# Antibody Fv design against a PTS sugar transporter subunit IIB

The surface this antibody covers is a patch of loops and short helical stretches on subunit IIB of a PTS sugar transporter from Lactobacillales. It combines nonpolar side chains, serines and exposed backbone with a charged border of aspartates and lysine.

Target sequence: MKKILVMCGTGIATSTVVANRIKEYLNKQGLGNNVSISHASISEKMSSLDDYDIILSTTVVPAGIKDKVISAVPLLTGVNAEQVYQEIAKRVKEQ

Starting Fv, heavy and light variable domains: VH: EVQLVESGGGLVQPGKSLKLSCEASGFTFSKYDMHWVRQAPGRGLESVAYIKYDGSETKYADAVKGRFTVSRDNAKNLLFLQMNILKSEDTAMYYCARDRGMFKYWGQGTMVTVSS VL: DIQMTQSPSSLPASLGDRVTINCQASQDINKHLNWYQQKPGKAPKLLIYYASRLLDGVPSRFSGSGSGRDSSFTISSLESEDIGSYYCQQTKELPLTFGPGTKLEIK

A model of the two together, with the target as the first chain:
């Protein structure tokens, strides 16, 4: 079971949309039962990032975590979204 | 729990070298970016060096570029600062700090005094 | 590099006062700004991250606000244990940089 976190700036509407899109994509790949998807604001979760296996953000993150966090902006805009979905699916399959 | 312990400070003459160590425990050291931060007596905090969690990237303050080298040994949970060609301006308390978007954990510091 | 400034550099205040320290970045840092308290002879202690989020265990009299280039830190009612120096730090981009500090003294 992989834990996925989607973070956003101040509201949760954007991260909810992204979380739903990720769940739908993974369901189509047969991976939906392998994941737990949470969404929250960056300020709520920035201190507990170690609890998650895959972290995405719809907003800019601090330099000290940028390499741990996947940008979710393509999943909102639709531009290059497939590359991001494929990266998520790859990480879900990893041991 | 999470602990960072610096060592290796002392009194040295200008132009000499000194190597500082920071021993980490209570967390997976190889997953965290690390920093050296210094503070001259009566002065503010100054970032000295940065090293990425896997050691693949480093950054330095302009005042120490070419003289200081940060490194890490993830198998031994050690962070290092090699300080060459020391100057009186390098006199400071040296801290290591763990970075995950914030410096929640710091060592107690090790004092480096550069004086003739 | 992003340069940080703080004002005032020294702040004498009385117990119970509302104290405000300002921090300004040389470019937009969004909310990637932390505040640290340092007591004499001690390592800095994180109080606030993401401009306004209190670290668990930090008293509610401390607060932070701001976005973009300008941030502020407030103590709503100064207590004697609040003596020390306060530093802002931008975390938007490397090298991470601190403000020059504000020395808070109780009179």
């Amino acid at each position: 079971m992989k834990k996925i976190l989607v973070m956003c700036g101040t509201g949760i509407a954007t991260s909810t949309v992204v979380a739903n899109r990720i769940k739908e994509y993974l369901n189509k790949q047969g991976l939906g039962n392998n994941v737990s998807i949470s969404h929250a604001s960056i300020s709520e979760k920035m201190s507990s990032l170690d609890d998650y296996d895959i972290i995405l953000s719809t907003t800019v993150v601090p330099a000290g975590i940028k390499d741990k966090v996947i940008s979710a902006v393509p999943l909102l805009t639709g531009v290059n979204a497939e590359q991001v979905y494929q990266e998520i699916a790859k990480r879900v399959k990893e041991q | 729990e999470v602990q960072l312990v610096e060592s290796g400070g002392g009194l040295v003459q200008p132009g000499k070298s000194l190597k500082l160590s920071c021993e980490a425990s209570g967390f997976t050291f190889s997953k965290y970016d690390m920093h050296w931060v210094r503070q001259a007596p009566g002065r503010g905090l100054e970032s000295v060096a940065y090293i990425k969690y896997d050691g693949s990237e480093t950054k330095y303050a302009d005042a120490v570029k070419g003289r200081f080298t940060v490194s890490r040994d993830n198998a031994k949970n050690l962070l290092f600062l090699q300080m060459n060609i020391l100057k009186s301006e390098d006199t400071a308390m040296y801290y290591c700090a763990r970075d995950r978007g914030m410096f929640k954990y710091w060592g107690q510091g090790t004092m480096v005094t550069v004086s003739s | 590099d992003i340069q940080m400034t703080q004002s005032p550099s020294s702040l004498p205040a009385s117990l119970g006062d509302r104290v405000t320290i300002n921090c300004q970045a040389s470019q937009d840092i969004n909310k990637h700004l932390n505040w640290y308290q340092q007591k004499p002879g001690k390592a800095p202690k994180l109080l606030i991250y993401y401009a306004s989020r209190l670290l668990d265990g930090v008293p509610s009299r401390f607060s932070g606000s701001g976005s973009g280039r300008d941030s502020s830190f407030t103590i709503s009612s100064l207590e004697s244990e609040d003596i020390g120096s306060y530093y802002c730090q931008q975390t938007k981009e490397l090298p991470l940089t601190f403000g020059p500090g504000t020395k808070l003294e109780i009179k």

Every structure and binding outcome here comes from computation, not measurement. Numbering runs sequentially along each chain and follows no antibody scheme. Each variant is built on the current lead and compared with it, beginning with the starting Fv.

## The charged border and the S43 helix

Variant 1 is heavy K52→R/G101→M. Heavy K52, in CDR-H2, forms a salt bridge with target D67, while G101, in CDR-H3, lightly brushes target M46, P62, G64 and I65. Swap in this pair and the binder ends up far weaker in prediction, with no reliable bound pose. Arginine keeps the charge, but methionine adds bulk where there may be little room. Either mutation could be responsible, and neither is kept.

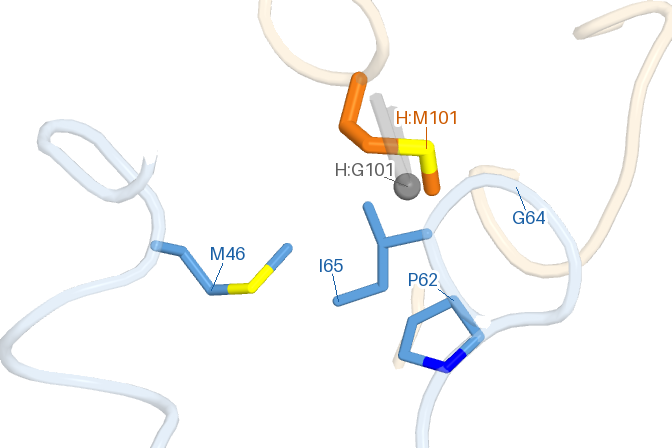
Heavy G101→M beside target M46, P62, G64 and I65, with the old side chain in gray, the new one in orange and target residues in blue. These views use one predicted model apiece and draw its polar contacts as dashes; the text counts only contacts that most of the models share.

Variant 2, light R53→L, changes a CDR-L2 arginine that rests against target S43. The short version: much worse predicted binding. The complex cannot be placed with confidence, and arginine stays. The S43 contact alone does not explain so large a drop, though a positive side chain may suit the neighbourhood of target E44.

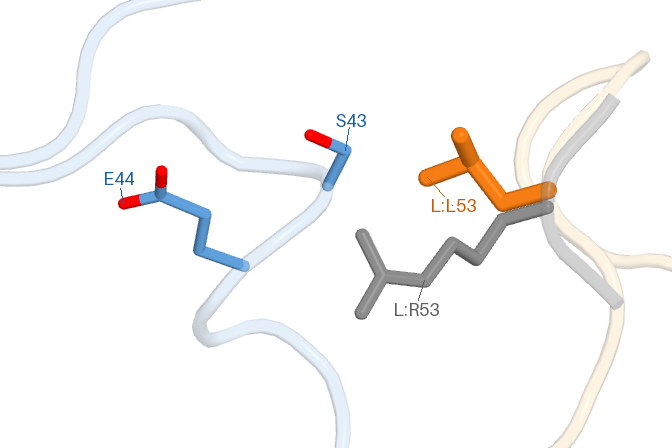
Light R53→L near target S43 and E44.

Variant 3 is heavy R100→N. This CDR-H3 arginine makes a salt bridge with target D50 and lies against I65 and K68, close to the lysine's positive charge. Under R100→N, predicted affinity goes up, and the variant becomes the current lead. The asparagine hydrogen-bonds to target K68, and heavy Y53 gains contact with target D67. Relieving the repulsion from K68 plausibly outweighs losing the salt bridge.

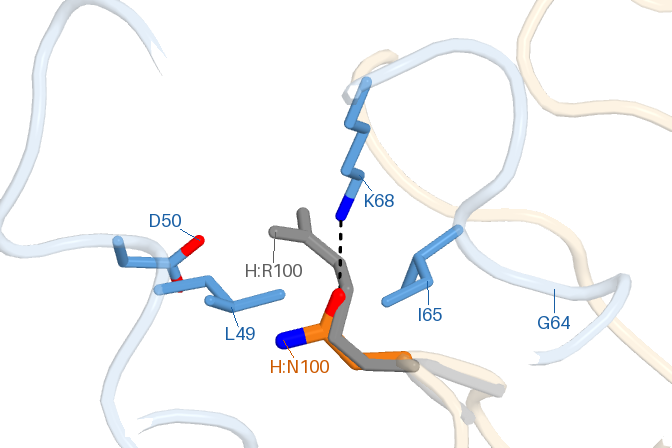
Heavy R100→N among target L49, D50, G64, I65 and K68.

## Around target M46 and P62

Variant 4 is heavy E57→T/M102→N. Heavy E57, in CDR-H2, has no lasting target contact, whereas M102, in CDR-H3, lies against target M46 and S47. Relative to the current lead, this pair is predicted to bind much worse, and it is dropped. Neither new residue holds a contact. The likelier cause is that short, polar asparagine cannot replace methionine's nonpolar packing, although the two mutations are not separated.

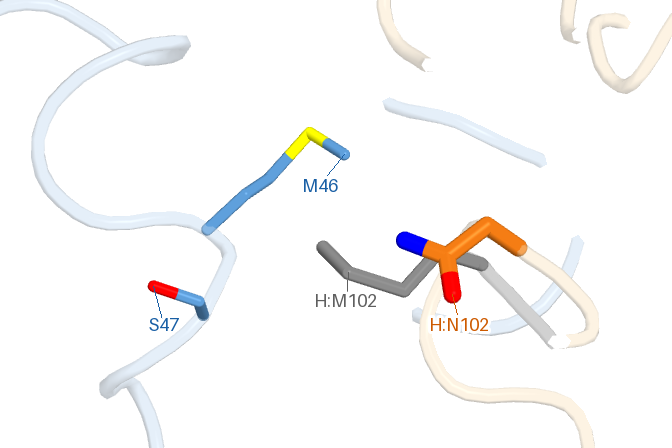
Heavy M102→N beside target M46 and S47.

Variant 5 combines heavy M102→R with light Y50→T. The methionine covers target M46 and S47, and the CDR-L2 tyrosine covers target I42 and S43. Swap these in and the binder ends up a far weaker predicted binder, with no dependable placement, so both are discarded. Putting a charge beside target M46 and shortening the side chain over I42 could each undermine the packing.

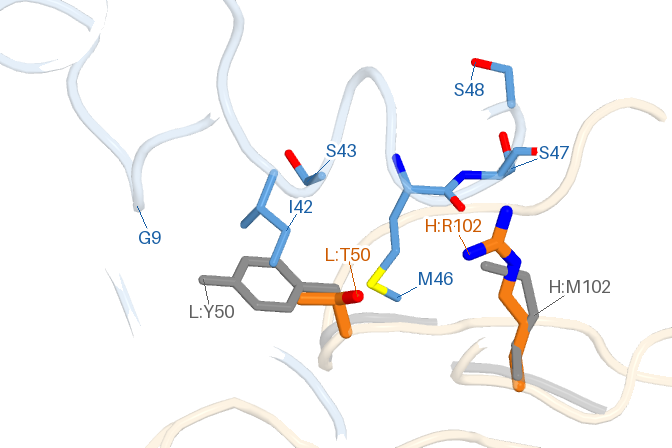
Light Y50→T and heavy M102→R, laid onto the earlier design's pose, near target I42, S43, M46 and S47.

Variant 6 is light T91→Y, in CDR-L3, where the threonine's backbone hydrogen-bonds to the backbone of target A63. The short version: binding is expected to be much worse. No convincing pose emerges, and the lead is unchanged. A backbone bond requires the chains to approach closely, and a tyrosine ring is probably too large to allow that.

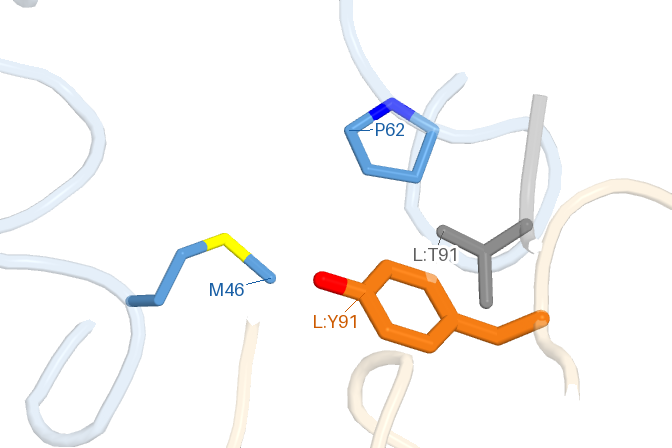
Light T91→Y near target M46 and P62.

Variant 7, light Y49→T, alters a framework residue. The tyrosine lies against target M46 and S47 and hydrogen-bonds to S47 and the backbone of S43. Under Y49→T, computed affinity goes down, so tyrosine is retained. Threonine only grazes target M46, and a new contact between light R53 and target E44 does not compensate. Threonine has a hydroxyl too, but apparently lacks the reach to use it here.

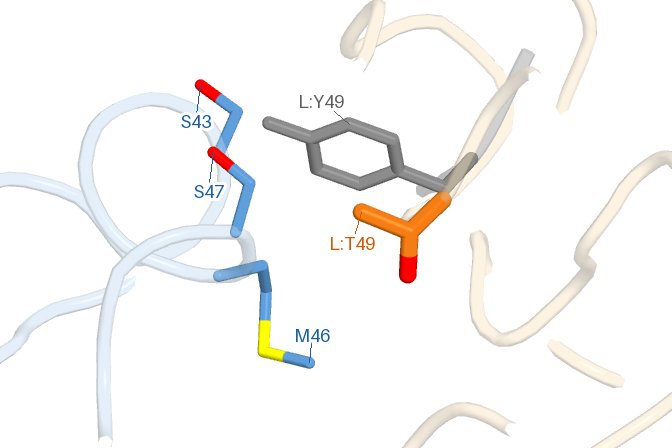
Light Y49→T beside target S43, M46 and S47.

Variant 8 is heavy N100→S/M102→Y. The asparagine hydrogen-bonds to target K68, and the methionine contacts target M46 and S47. Relative to the current lead, the pair is expected to bind much worse. It has no trustworthy pose and is set aside. Serine may fall short of K68, or a rigid ring may fit poorly where flexible methionine sits.

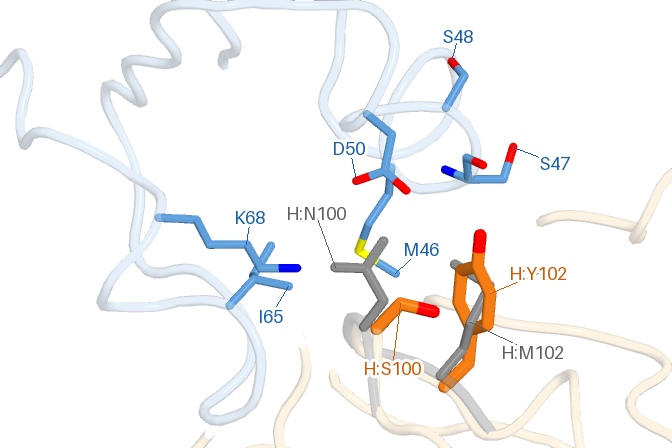
Heavy N100→S/M102→Y, laid onto the earlier design's pose, near target M46, S47, D50 and K68.

## From target P62 to K68

Variant 9 rewrites part of CDR-H1 with heavy K31→T/Y32→H/D33→Q. Heavy K31 hydrogen-bonds through its backbone to target K68, Y32 hydrogen-bonds to target D50, and D33 skims target A63 and G64. Swap in all three and the binder ends up with about the same predicted binding as the current lead, which stays in place. Heavy T31 and H32 keep only faint contacts. Heavy Q33, however, hydrogen-bonds to target D67, and both it and heavy D99 settle against target G64. Gains and losses appear to cancel.

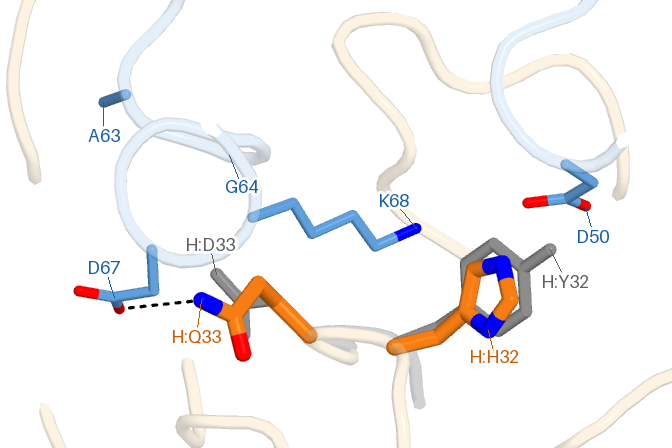
Heavy D33→Q and Y32→H near target D50, A63, G64, D67 and K68.

Variant 10 is light Y50→M/T91→V. The tyrosine lies over target I42 and S43, and the threonine makes the backbone bond to target A63. The short version: better predicted binding, and both mutations enter the current lead. Light M50 keeps I42 and S43 and also reaches target M46 and P62. Light V91 preserves the backbone bond and adds contact with P62, while heavy K31 loses its bond to target K68.

Flexible methionine and a nonpolar residue of threonine's size seem to enclose the proline more fully, though neither can be credited alone.

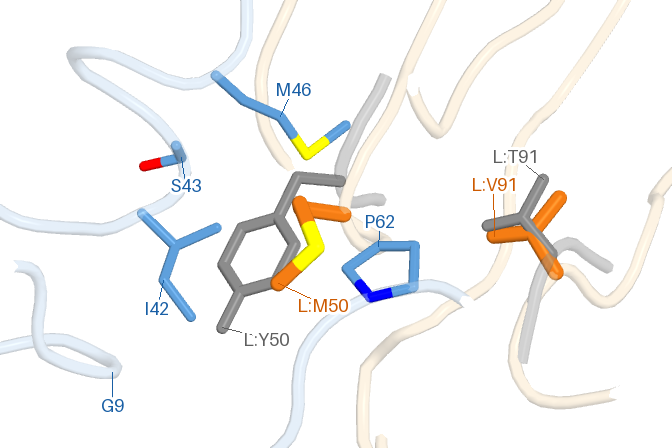
Light Y50→M/T91→V near target I42, S43, M46 and P62.

Variant 11 is heavy D33→E/K52→G. The aspartate sits at the fringe of target A63 and G64, and the lysine pairs with target D67. Under these mutations, predicted affinity goes down sharply, no pose is well supported, and the lead stands. Glycine cannot make the salt bridge, and glutamate may extend a negative charge toward D67, so both changes could hurt.

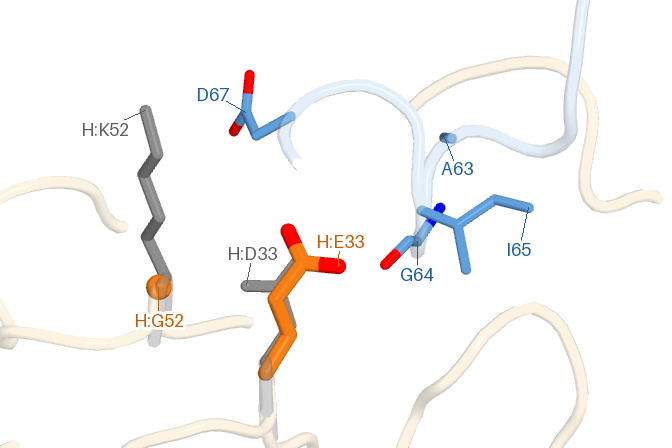
Heavy D33→E/K52→G, laid onto the earlier design's pose, near target A63, G64, I65 and D67.

Variant 12, heavy K52→M/G101→S, changes the lysine paired with target D67 and the glycine bordering target M46, P62, G64 and I65. Relative to the current lead, it is predicted to bind much worse. Its placement is unresolved, and it is not carried forward. Methionine has roughly lysine's length without its charge, and even serine may crowd the glycine site or alter the loop's shape. Their effects cannot be told apart.

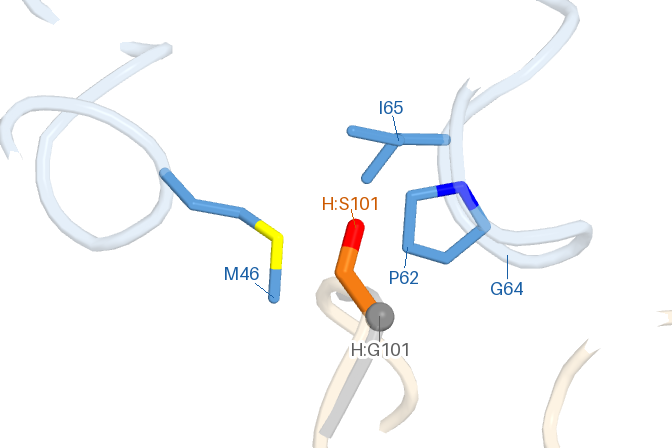
Heavy G101→S, laid onto the earlier design's pose, beside target M46, P62, G64 and I65.

Variant 13 joins heavy N100→D with light Y49→S/L94→Y. In this lead, heavy N100 only brushes target M46, G64 and I65. Light Y49 contacts target S43 and M46 and bonds to the S43 backbone, while light L94, in CDR-L3, grazes target A63. Swap in the three and the binder ends up far weaker by prediction, without a credible pose, so none is kept. Losing the tyrosine fits the earlier Y49→T result, but the added charge or the bulkier light residue 94 may also contribute.

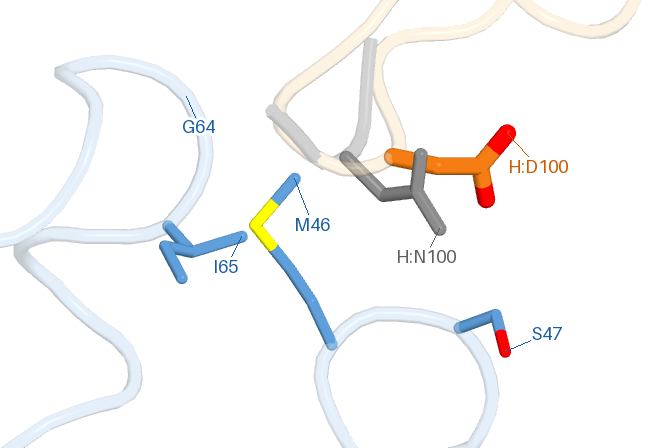
Heavy N100→D, laid onto the earlier design's pose, near target M46, S47, G64 and I65.

## The V60 edge

Variant 14 is light N30→E, at a CDR-L1 position with no persistent target contact. The short version: worse modelled binding, so asparagine remains. Glutamate makes only glancing contact with target V60, and light M50 loses its contact with target P62. A charge may be unwelcome beside this nonpolar edge, but the contacts offer only a partial explanation.

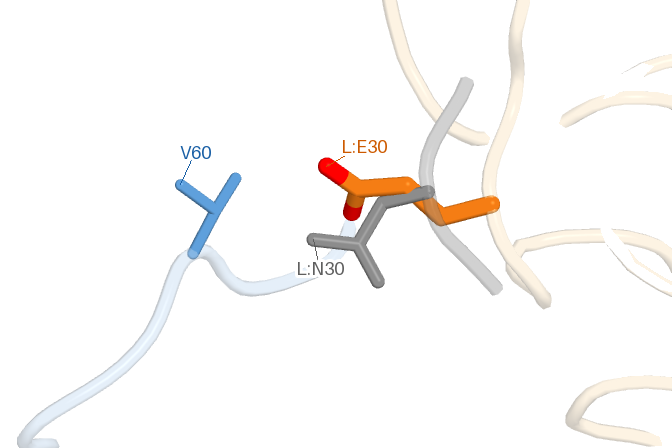
Light N30→E near target V60.

Variant 15 is light K92→L, replacing a CDR-L3 lysine that just reaches target A63. Under K92→L, predicted affinity holds about steady, and the lead does not change. Leucine rests against target V60 and forms a backbone-to-backbone hydrogen bond with A63, but light M50 loses target P62. The new packing may simply offset that loss.

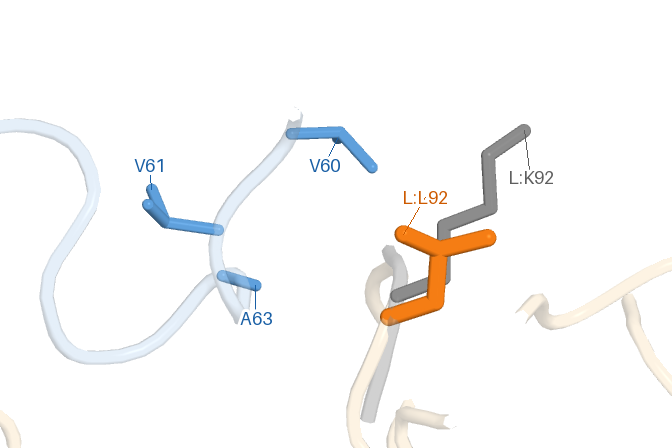
Light K92→L beside target V60, V61 and A63.

Variant 16 combines heavy Y32→F with light H32→N/K92→L. Heavy Y32 hydrogen-bonds to target D50. Light H32, in CDR-L1, lies along target V60, V61 and P62 and bonds to the V60 backbone, while light K92 skims target A63. Relative to the current lead, this set is predicted to bind better, and all three mutations are kept.

Heavy F32 gives up the D50 bond and only grazes target K68. Light N32 retains contact with P62, and light L92 and N30 both meet V60. The smaller asparagine may let its neighbours close around the valine. Since K92→L alone changes little, the gain seems to need at least one of the other two mutations.

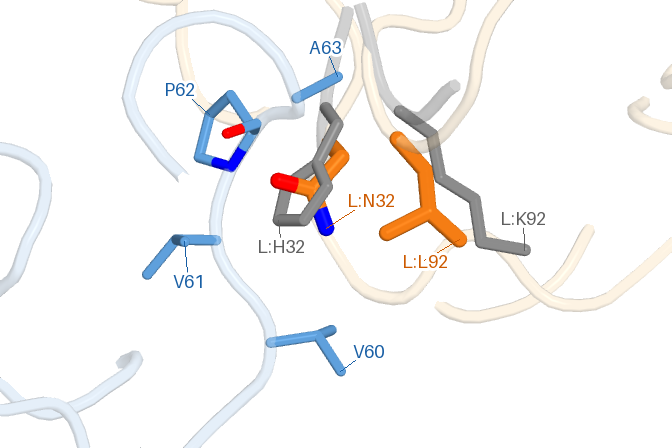
Light H32→N/K92→L near target V60, V61, P62 and A63.

## The whole interface

Variant 16 is the best design overall, carrying heavy Y32→F/R100→N and light H32→N/Y50→M/T91→V/K92→L. It is predicted to bind far better than the starting Fv, although confidence in its modelled interface is only moderate.

Final Fv: VH: EVQLVESGGGLVQPGKSLKLSCEASGFTFSKFDMHWVRQAPGRGLESVAYIKYDGSETKYADAVKGRFTVSRDNAKNLLFLQMNILKSEDTAMYYCARDNGMFKYWGQGTMVTVSS VL: DIQMTQSPSSLPASLGDRVTINCQASQDINKNLNWYQQKPGKAPKLLIYMASRLLDGVPSRFSGSGSGRDSSFTISSLESEDIGSYYCQQVLELPLTFGPGTKLEIK

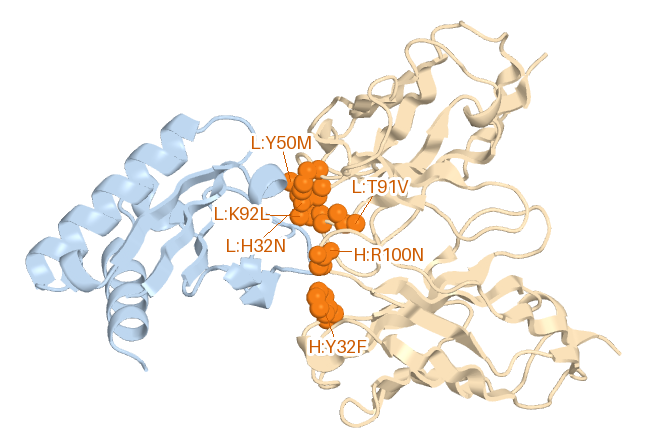
The whole final complex, with the target in pale blue, the binder in pale orange and side chains that differ from the start as orange spheres.

## What this target wants from a binder

The predictions favor nonpolar cover over target I42, M46, V60 and P62. That means a flexible methionine at light 50, a compact valine at light 91 with its backbone bonded to target A63, and leucine at light 92 in the company of light N32. Along the S43 helix, they favor the reach of light Y49 and the long, positive side chain of light R53. At the edge, light N30 meets target V60 and light K31 meets target T10.

On the heavy chain, they favor K52 paired with target D67, supported by Y53, and neutral asparagine over arginine at position 100 near target K68. Heavy G101 and M102 are prudent to keep beside target M46. Every variant changing heavy K52, G101 or M102 is predicted to bind far worse, though each also carries another mutation. Polar contacts with target D50 appear dispensable.

The changes the predictions discourage most directly are a bulky ring at light 91, a short side chain at light 49, leucine at light 53 and glutamate at light 30.